The binder covers an exposed strand edge and the helix beside it on EIICB-Glc from Trueperella, whose sequence here may be just one domain of the protein. The binder is a nanobody, and its CDR3 loop runs along that strand, pairing backbone to backbone.

Target: MDIGGLLAALGGAENIRSVEGALSRIRVGLHDKNLVDGEALRELGVIGVVLQHDAVQVILGAGAEQTAVELAKCVSQLPS

Starting nanobody: QVQLVESGGGLVQAGGSLRLSCAASGSFDSINIMGWYRQAPGKQREVVATSSRGGRINYADSVKGRFTISRDNDKNTVDLQMNNLKPEDTADYYCRAFVRLGRYRYEEYWGQGTQVTVSS

The two are predicted to dock like this:
Amino acid sequence: MDIGGLLAALGGAENIRSVEGALSRIRVGLHDKNLVDGEALRELGVIGVVLQHDAVQVILGAGAEQTAVELAKCVSQLPS
Amino acid sequence: QVQLVESGGGLVQAGGSLRLSCAASGSFDSINIMGWYRQAPGKQREVVATSSRGGRINYADSVKGRFTISRDNDKNTVDLQMNNLKPEDTADYYCRAFVRLGRYRYEEYWGQGTQVTVSS
């Protein structure tokens, strides 16, 4: 998974409040859900996207938990 | 669940020094990154310096050579030594941490801020 592309599609590091991985999906807490680029997510090959009030769930299938770890690592870095 | 407490702000003359400290406490697995941000009146919050758990350090261009971040992973503290302070460094300074709460769960936390005022 292109983690940099995933982060950009989620509105960048400043938009991320939390990351949680479970089985086949990640849940990403967001400051502004309107920054989520659904087309970019589909181009990255995600299985599904469920927008919520203050988060997005990204369905990734196998490897979702490792993707959460790598995304959190990327969020924590300066600068993009 | 996690609390960040800043200290060390105050009033200082231009050319002076201050040391900010931030201590993390509460229930967590580890802290992935800790850092300092600042916000001057009428300006956007900007990153000042960050330190990863693995020792990677980054600085904003405006503070390189004057500020030094140091991190103590045993005490879960991050300090910012600010030397050769300038009036443009006047701002509220905030500690931020991106904290691992579980194997696959991460959340950001912010301190309340500490004011730094640099007079000419």

Residues are numbered sequentially along each chain, not by an antibody scheme. The target strand spans R17 to G21, and the helix presents E65, V69, A72, V75 and S76. All structures and changes in binding described here are computed, and none has been measured. Each mutant carries swaps in the nanobody and is compared with the working design, the best so far.

## Mutant 1: F98→W

F98, in CDR3, rests against target A72 and V75. What does F98→W do?

Prediction: The swap is predicted to be very helpful and enters the working design. W98 keeps those contacts, reaches target R17, S18, V19 and S76, and hydrogen-bonds to the A72 backbone. Binder N32 loses its hydrogen bond to S76, and binder Y106 leaves V69. In this setting, the larger ring probably helps by bridging strand and helix.

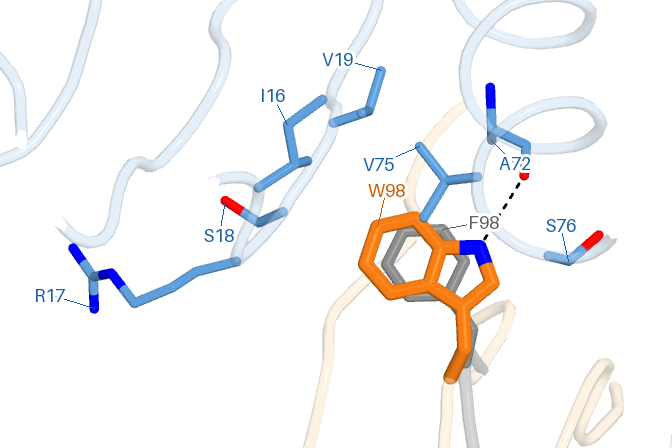
F98→W among target R17, S18, V19, A72, V75 and S76, with the old side chain gray, the new one orange and target residues blue. Throughout, dashed lines are the polar contacts of just the one model drawn; the text follows the consensus of the predictions, so the two can differ.

## Mutant 2: Y104→F

Y104, in CDR3, pairs its backbone with target G21 and lies against G21, E65 and V69. How does Y104→F fare?

Prediction: Removing the hydroxyl is predicted to be harmless but brings no gain, so Y104 stays. F104 makes the same contacts, which suggests the hydroxyl contributes little.

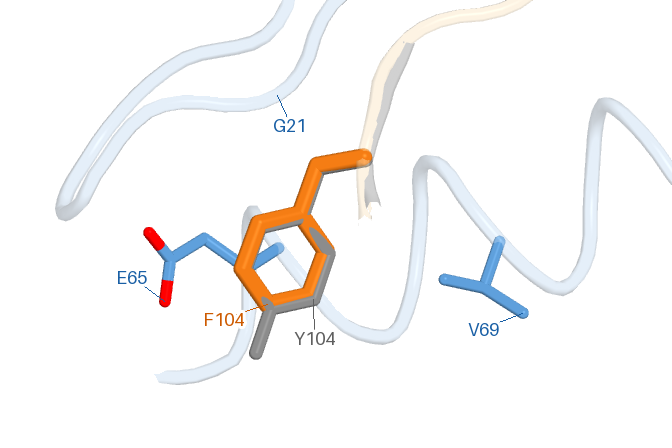
Y104→F beside target G21, E65 and V69.

## Mutant 3: W98→D

W98 spans target R17 to V19 and A72, V75 and S76, with a hydrogen bond to the A72 backbone. What follows from W98→D?

Prediction: This is predicted to be very harmful, and W98 is kept. The mutant cannot be placed reliably on the target. A short, charged side chain would probably leave this largely nonpolar patch unfilled and be costly to shield from water.

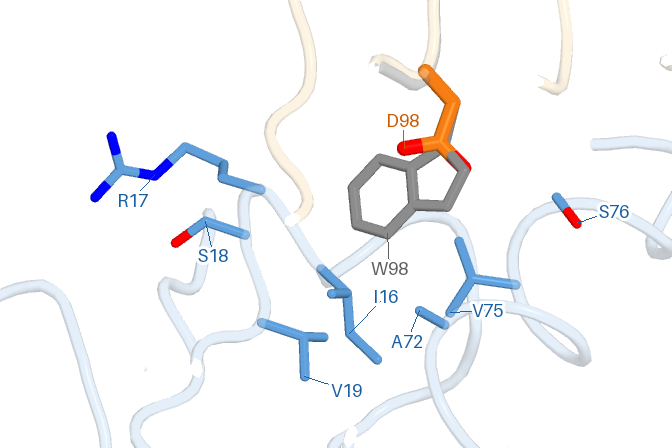
W98→D, laid onto the earlier design's pose, near target R17, V19, A72, V75 and S76.

## Mutant 4: R96→I

R96, at the base of CDR3, only grazes target I16. What is the effect of R96→I?

Prediction: The effect is predicted to be very harmful, so R96 remains. No dependable binding pose emerges. So light a contact does not explain the loss; arginine may support the loop's shape or complement the target's charge.

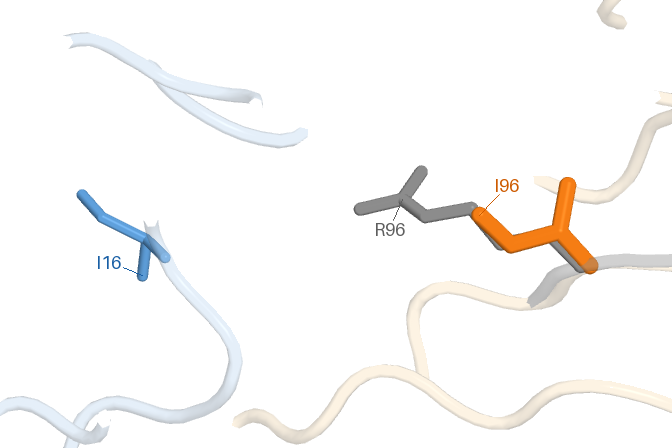
R96→I, laid onto the earlier design's pose, near target I16.

## Mutant 5: R56→I + Y106→H

R56, in CDR2, brushes target Q77. Y106, in CDR3, pairs with the backbone of target V19 and rests on A72. What does R56→I + Y106→H do?

Prediction: Together the swaps are predicted to be very harmful, and both are dropped. I56 has no lasting contact with the target, while H106 keeps the tyrosine's contacts. A smaller, more polar ring may suit the nonpolar helix face poorly, but either swap could be responsible.

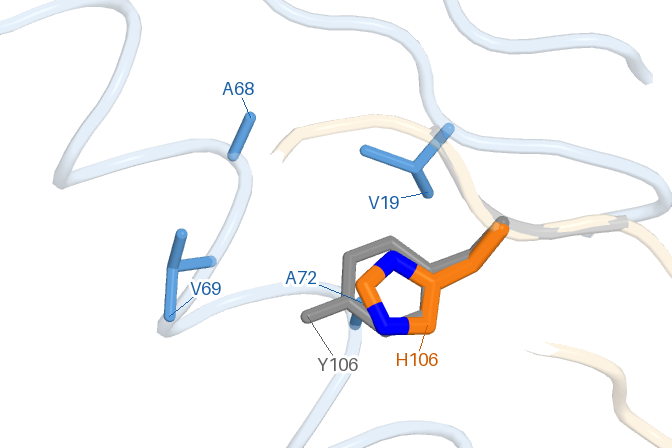
Y106→H beside target V19, A68, V69 and A72.

## Mutant 6: R103→S

R103, in CDR3, makes only glancing contact with target V69. How does R103→S compare?

Prediction: The mutant ranks about level, so the swap is predicted to be harmless and the working design is unchanged. S103 is just as marginal to V69. This side chain probably faces mostly solvent.

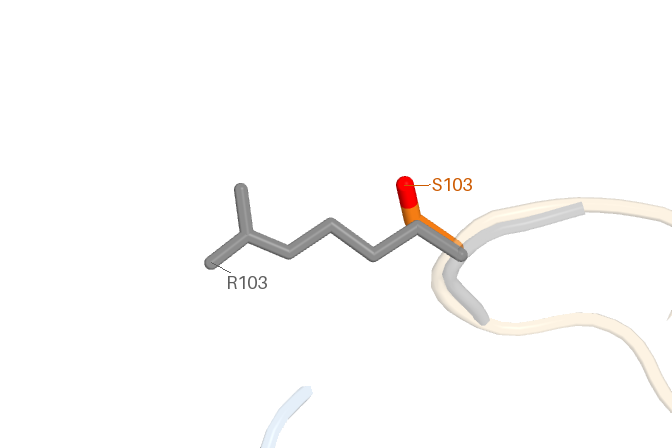
R103→S, with no target residue close enough to be drawn.

## Mutant 7: N32→L + Y106→F

N32, in CDR1, lies against target S76. Y106 pairs with target V19 and sits on A72. What comes of N32→L + Y106→F?

Prediction: The pair is predicted to be helpful, and both swaps are carried forward. L32 still rests on S76, and F106 keeps the tyrosine's contacts while regaining V69. Less polar side chains may sit better against the helix, though neither swap can be credited alone.

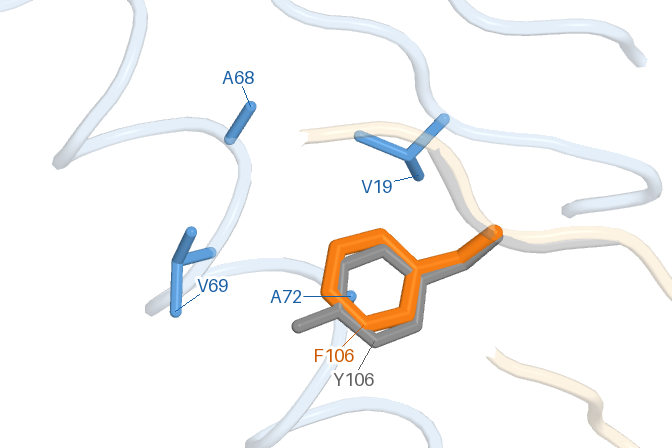
Y106→F beside target V19, A68, V69 and A72.

## Mutant 8: F106→S

F106 covers target V69 and A72 and pairs with the V19 backbone. What happens with F106→S?

Prediction: Serine is predicted to be very harmful here, and F106 stays. The modelling finds no convincing pose. Serine could still pair through its backbone, so the likely problem is the loss of the ring covering the helix.

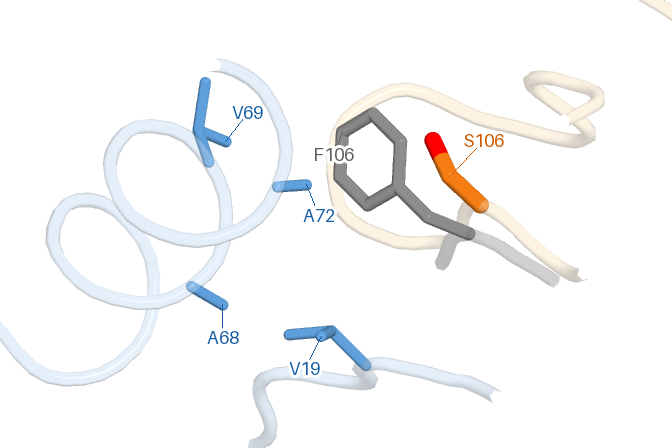
F106→S, laid onto the earlier design's pose, near target V19, A68, V69 and A72.

## Mutant 9: E108→N

E108, in CDR3, lies against target R17, pairs with its backbone and hydrogen-bonds to target H31. What does E108→N change?

Prediction: The change is predicted to be harmful and is not kept. N108 holds on to R17 and bonds to the target I16 backbone, but loses H31. Binder F106 gains contact with V19, while W98 loses R17. The shorter side chain probably gives up reach without enough in return.

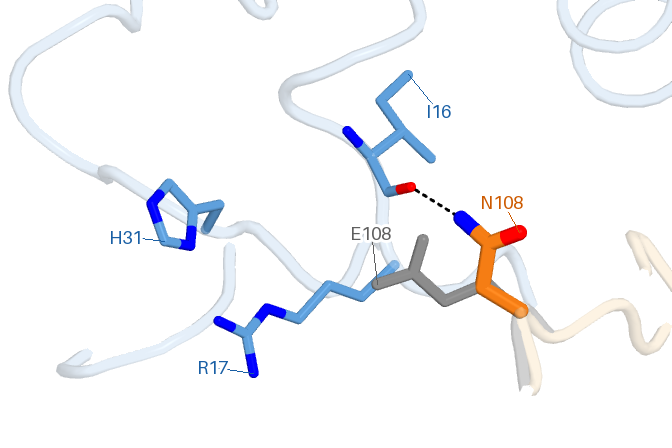
E108→N beside target I16, R17 and H31.

## Mutant 10: R103→K + Y104→V

R103 skims target V69, while Y104 pairs with target G21 and touches G21, E65 and V69. How does R103→K + Y104→V fare?

Prediction: Both together are predicted to be harmless, with no gain to carry forward. K103 remains peripheral. V104 loses V69 but keeps G21 and E65, suggesting that the backbone pairing matters more here than the ring.

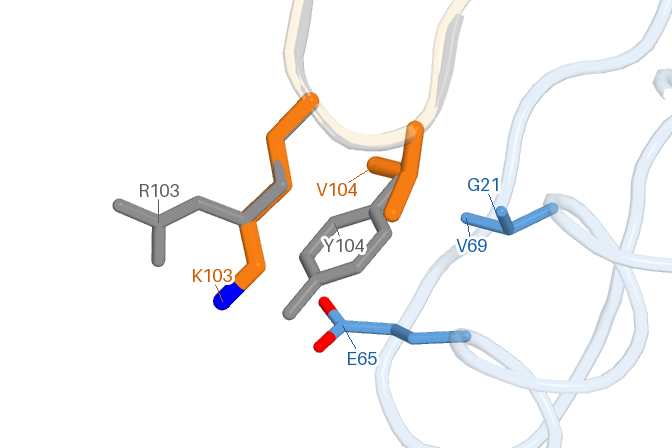
R103→K + Y104→V with target G21, E65 and V69.

## Mutant 11: Y104→F

Y104 still pairs with target G21 and contacts G21, E65 and V69. What does Y104→F do now that the binder carries L32 and F106?

Prediction: Once again it is predicted to be harmless, and the working design keeps Y104. The contacts are unchanged, so the hydroxyl seems dispensable in this background too.

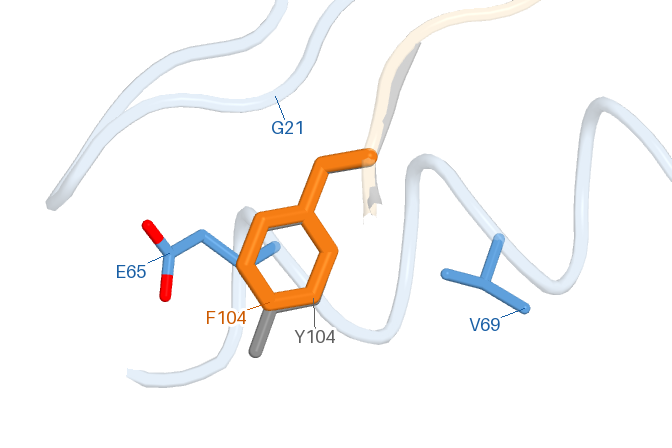
Y104→F next to target G21, E65 and V69.

## Mutant 12: L32→I + Y104→K

L32 rests on target S76, and Y104 lies across target G21, E65 and V69, paired with the G21 backbone. What results from L32→I + Y104→K?

Prediction: This combination is predicted to be very harmful and is set aside. I32 scarcely reaches S76. K104 keeps the G21 pairing and forms a salt bridge with E65, but loses V69. Valine also lost V69 without penalty, so the cause more likely lies in isoleucine's branched shape or lysine's charge; the two cannot be separated.

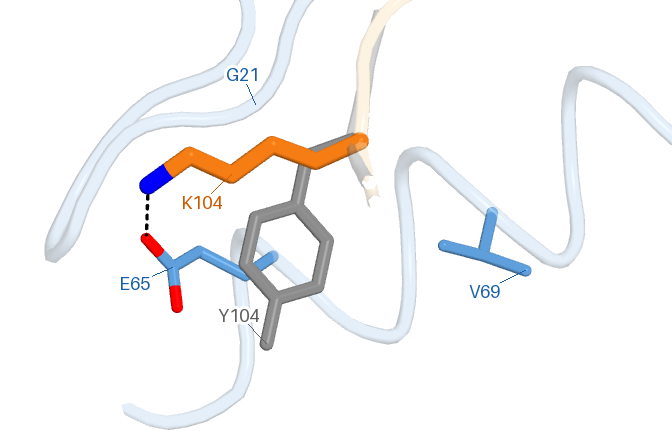
Y104→K beside target G21, E65 and V69.

## Mutant 13: E108→Y

E108 pairs with and rests on target R17, and its side chain bonds to target H31. What is the effect of E108→Y?

Prediction: Tyrosine is predicted to be harmless, though no better, so E108 stays. Y108 keeps the backbone pairing and lies against target I16, R17 and V75. The H31 bond disappears, as does binder W98's contact with R17. The broader packing probably makes up for these losses.

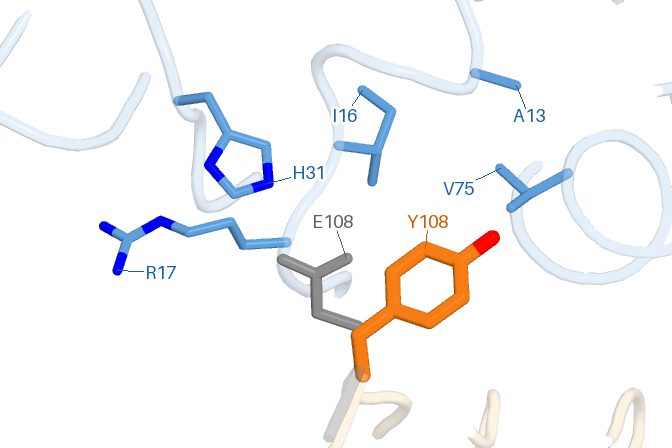
E108→Y among target A13, I16, R17, H31 and V75.

## Mutant 14: E108→D

E108 links target R17, through backbone pairing and packing, with target H31, through a hydrogen bond. How does E108→D compare?

Prediction: Shortening the side chain by one carbon is predicted to be very harmful, and the swap is rejected. D108 keeps R17 but misses H31, while binder F106 picks up V19. Reach appears to matter more than charge, although the contacts do not explain why aspartate fares worse than asparagine.

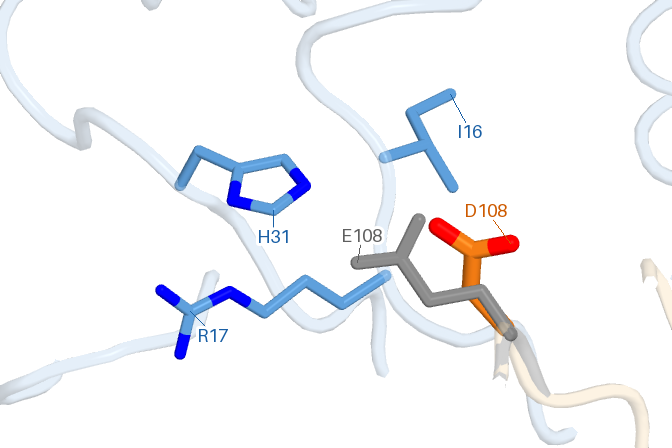
E108→D beside target I16, R17 and H31.

## Mutant 15: I33→Q

I33, in CDR1, is only just in contact with target S76. What does I33→Q do?

Prediction: Glutamine is predicted to be helpful and joins the working design. Q33 settles against S76 and hydrogen-bonds to its backbone, and binder S52 gains a bond to that backbone too. Carbonyl groups at the end of a helix often lack partners, which probably favors a polar donor here.

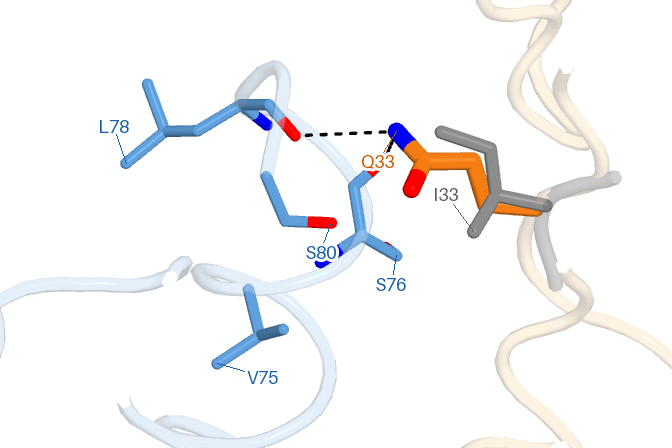
I33→Q beside target V75, S76, L78 and S80.

## Mutant 16: R96→Q

R96 now lightly touches target I16 and S80. What follows from R96→Q?

Prediction: The swap is predicted to be harmful, so R96 is retained. Q96 makes no persistent target contact, and binder Q33 loses its bond to the S76 backbone. As with isoleucine, the result suggests that arginine's length or charge supports the interface indirectly.

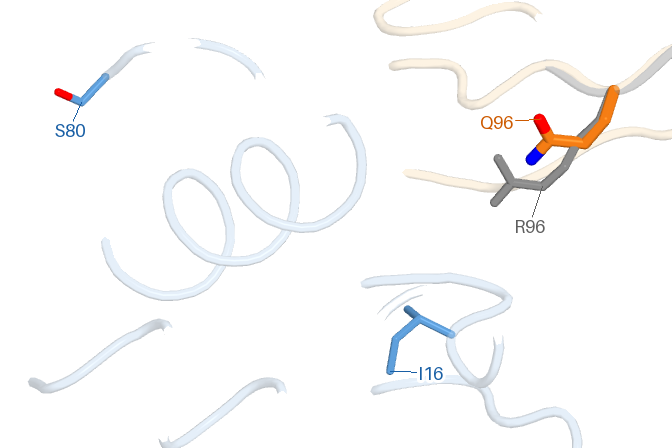
R96→Q near target I16 and S80.

## Mutant 17: E108→S

E108 still lies on target R17, pairs with its backbone and reaches target H31. What happens with E108→S?

Prediction: The working design holds, as serine is predicted to be harmful. S108 keeps the pairing and adds a bond to the R17 backbone, but loses H31 and the packing on R17. Binder S52 and R53 gain contacts with target Q77, and R96 bonds to the I16 backbone, while W98 loses V19 and A72. The binder seems to shift, trading central packing for contacts at the rim.

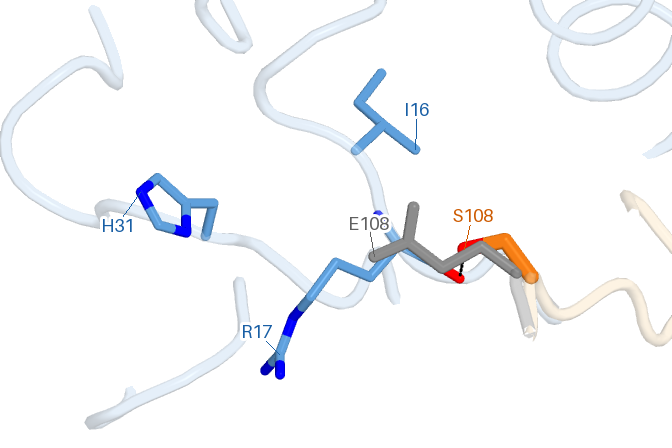
E108→S beside target I16, R17 and H31.

## Mutant 18: W98→F

W98 contacts target R17, S18, V19, A72, V75 and S76, and bonds to the A72 backbone. What does W98→F do in the present working design?

Prediction: The reversal is predicted to be harmless, but offers no gain, so W98 stays. F98 touches only A72 and V75, while binder F106 gains V19. Tryptophan's early advantage evidently depends on its surroundings, and the swaps adopted since may compensate for the smaller ring.

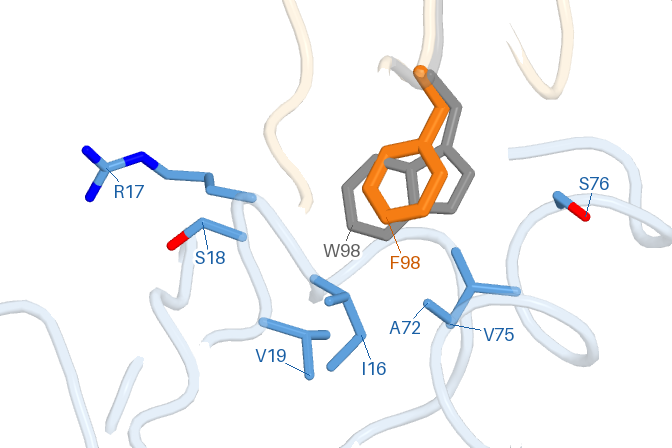
W98→F among target R17, S18, V19, A72, V75 and S76.

## What the target wants

The best design overall is mutant 15, carrying N32→L + I33→Q + F98→W + Y106→F. It is predicted to bind far better than the start, with a confidently modelled interface.

Final nanobody: QVQLVESGGGLVQAGGSLRLSCAASGSFDSILQMGWYRQAPGKQREVVATSSRGGRINYADSVKGRFTISRDNDKNTVDLQMNNLKPEDTADYYCRAWVRLGRYRFEEYWGQGTQVTVSS

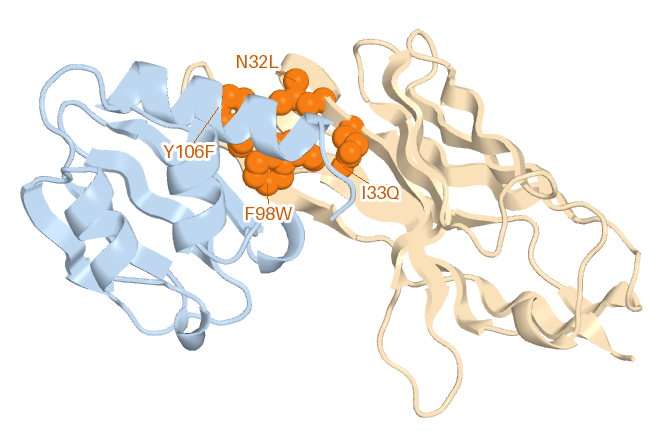
The whole final complex, with the target pale blue, the binder pale orange and the side chains that differ from the start as orange spheres.

The predictions favor a CDR3 whose positions 104, 106 and 108 pair with the backbone of target G21, V19 and R17, while aromatic rings at 98 and 106 cover target V69, A72 and V75. At 98, tryptophan or, in the final background, phenylalanine serves. At 106, phenylalanine is favored, though its gain came jointly with leucine at 32. Position 108 needs size: glutamate reaching target H31, or tyrosine packing on I16, R17 and V75.

At the helix end, the predictions favor glutamine at binder 33, bonding to the target S76 backbone. Binder Y37, S52, R56 and N58 extend the modelled interface over target S76 to S80. Arginine at 96 is favored despite its slight contact, whereas 103 is permissive and 104 accepts tyrosine, phenylalanine or valine.

The predictions argue against aspartate at 98, serine at 106, short side chains at 108, and isoleucine or glutamine at 96. They also disfavor R56→I + Y106→H and L32→I + Y104→K as pairs, even though the latter adds a salt bridge.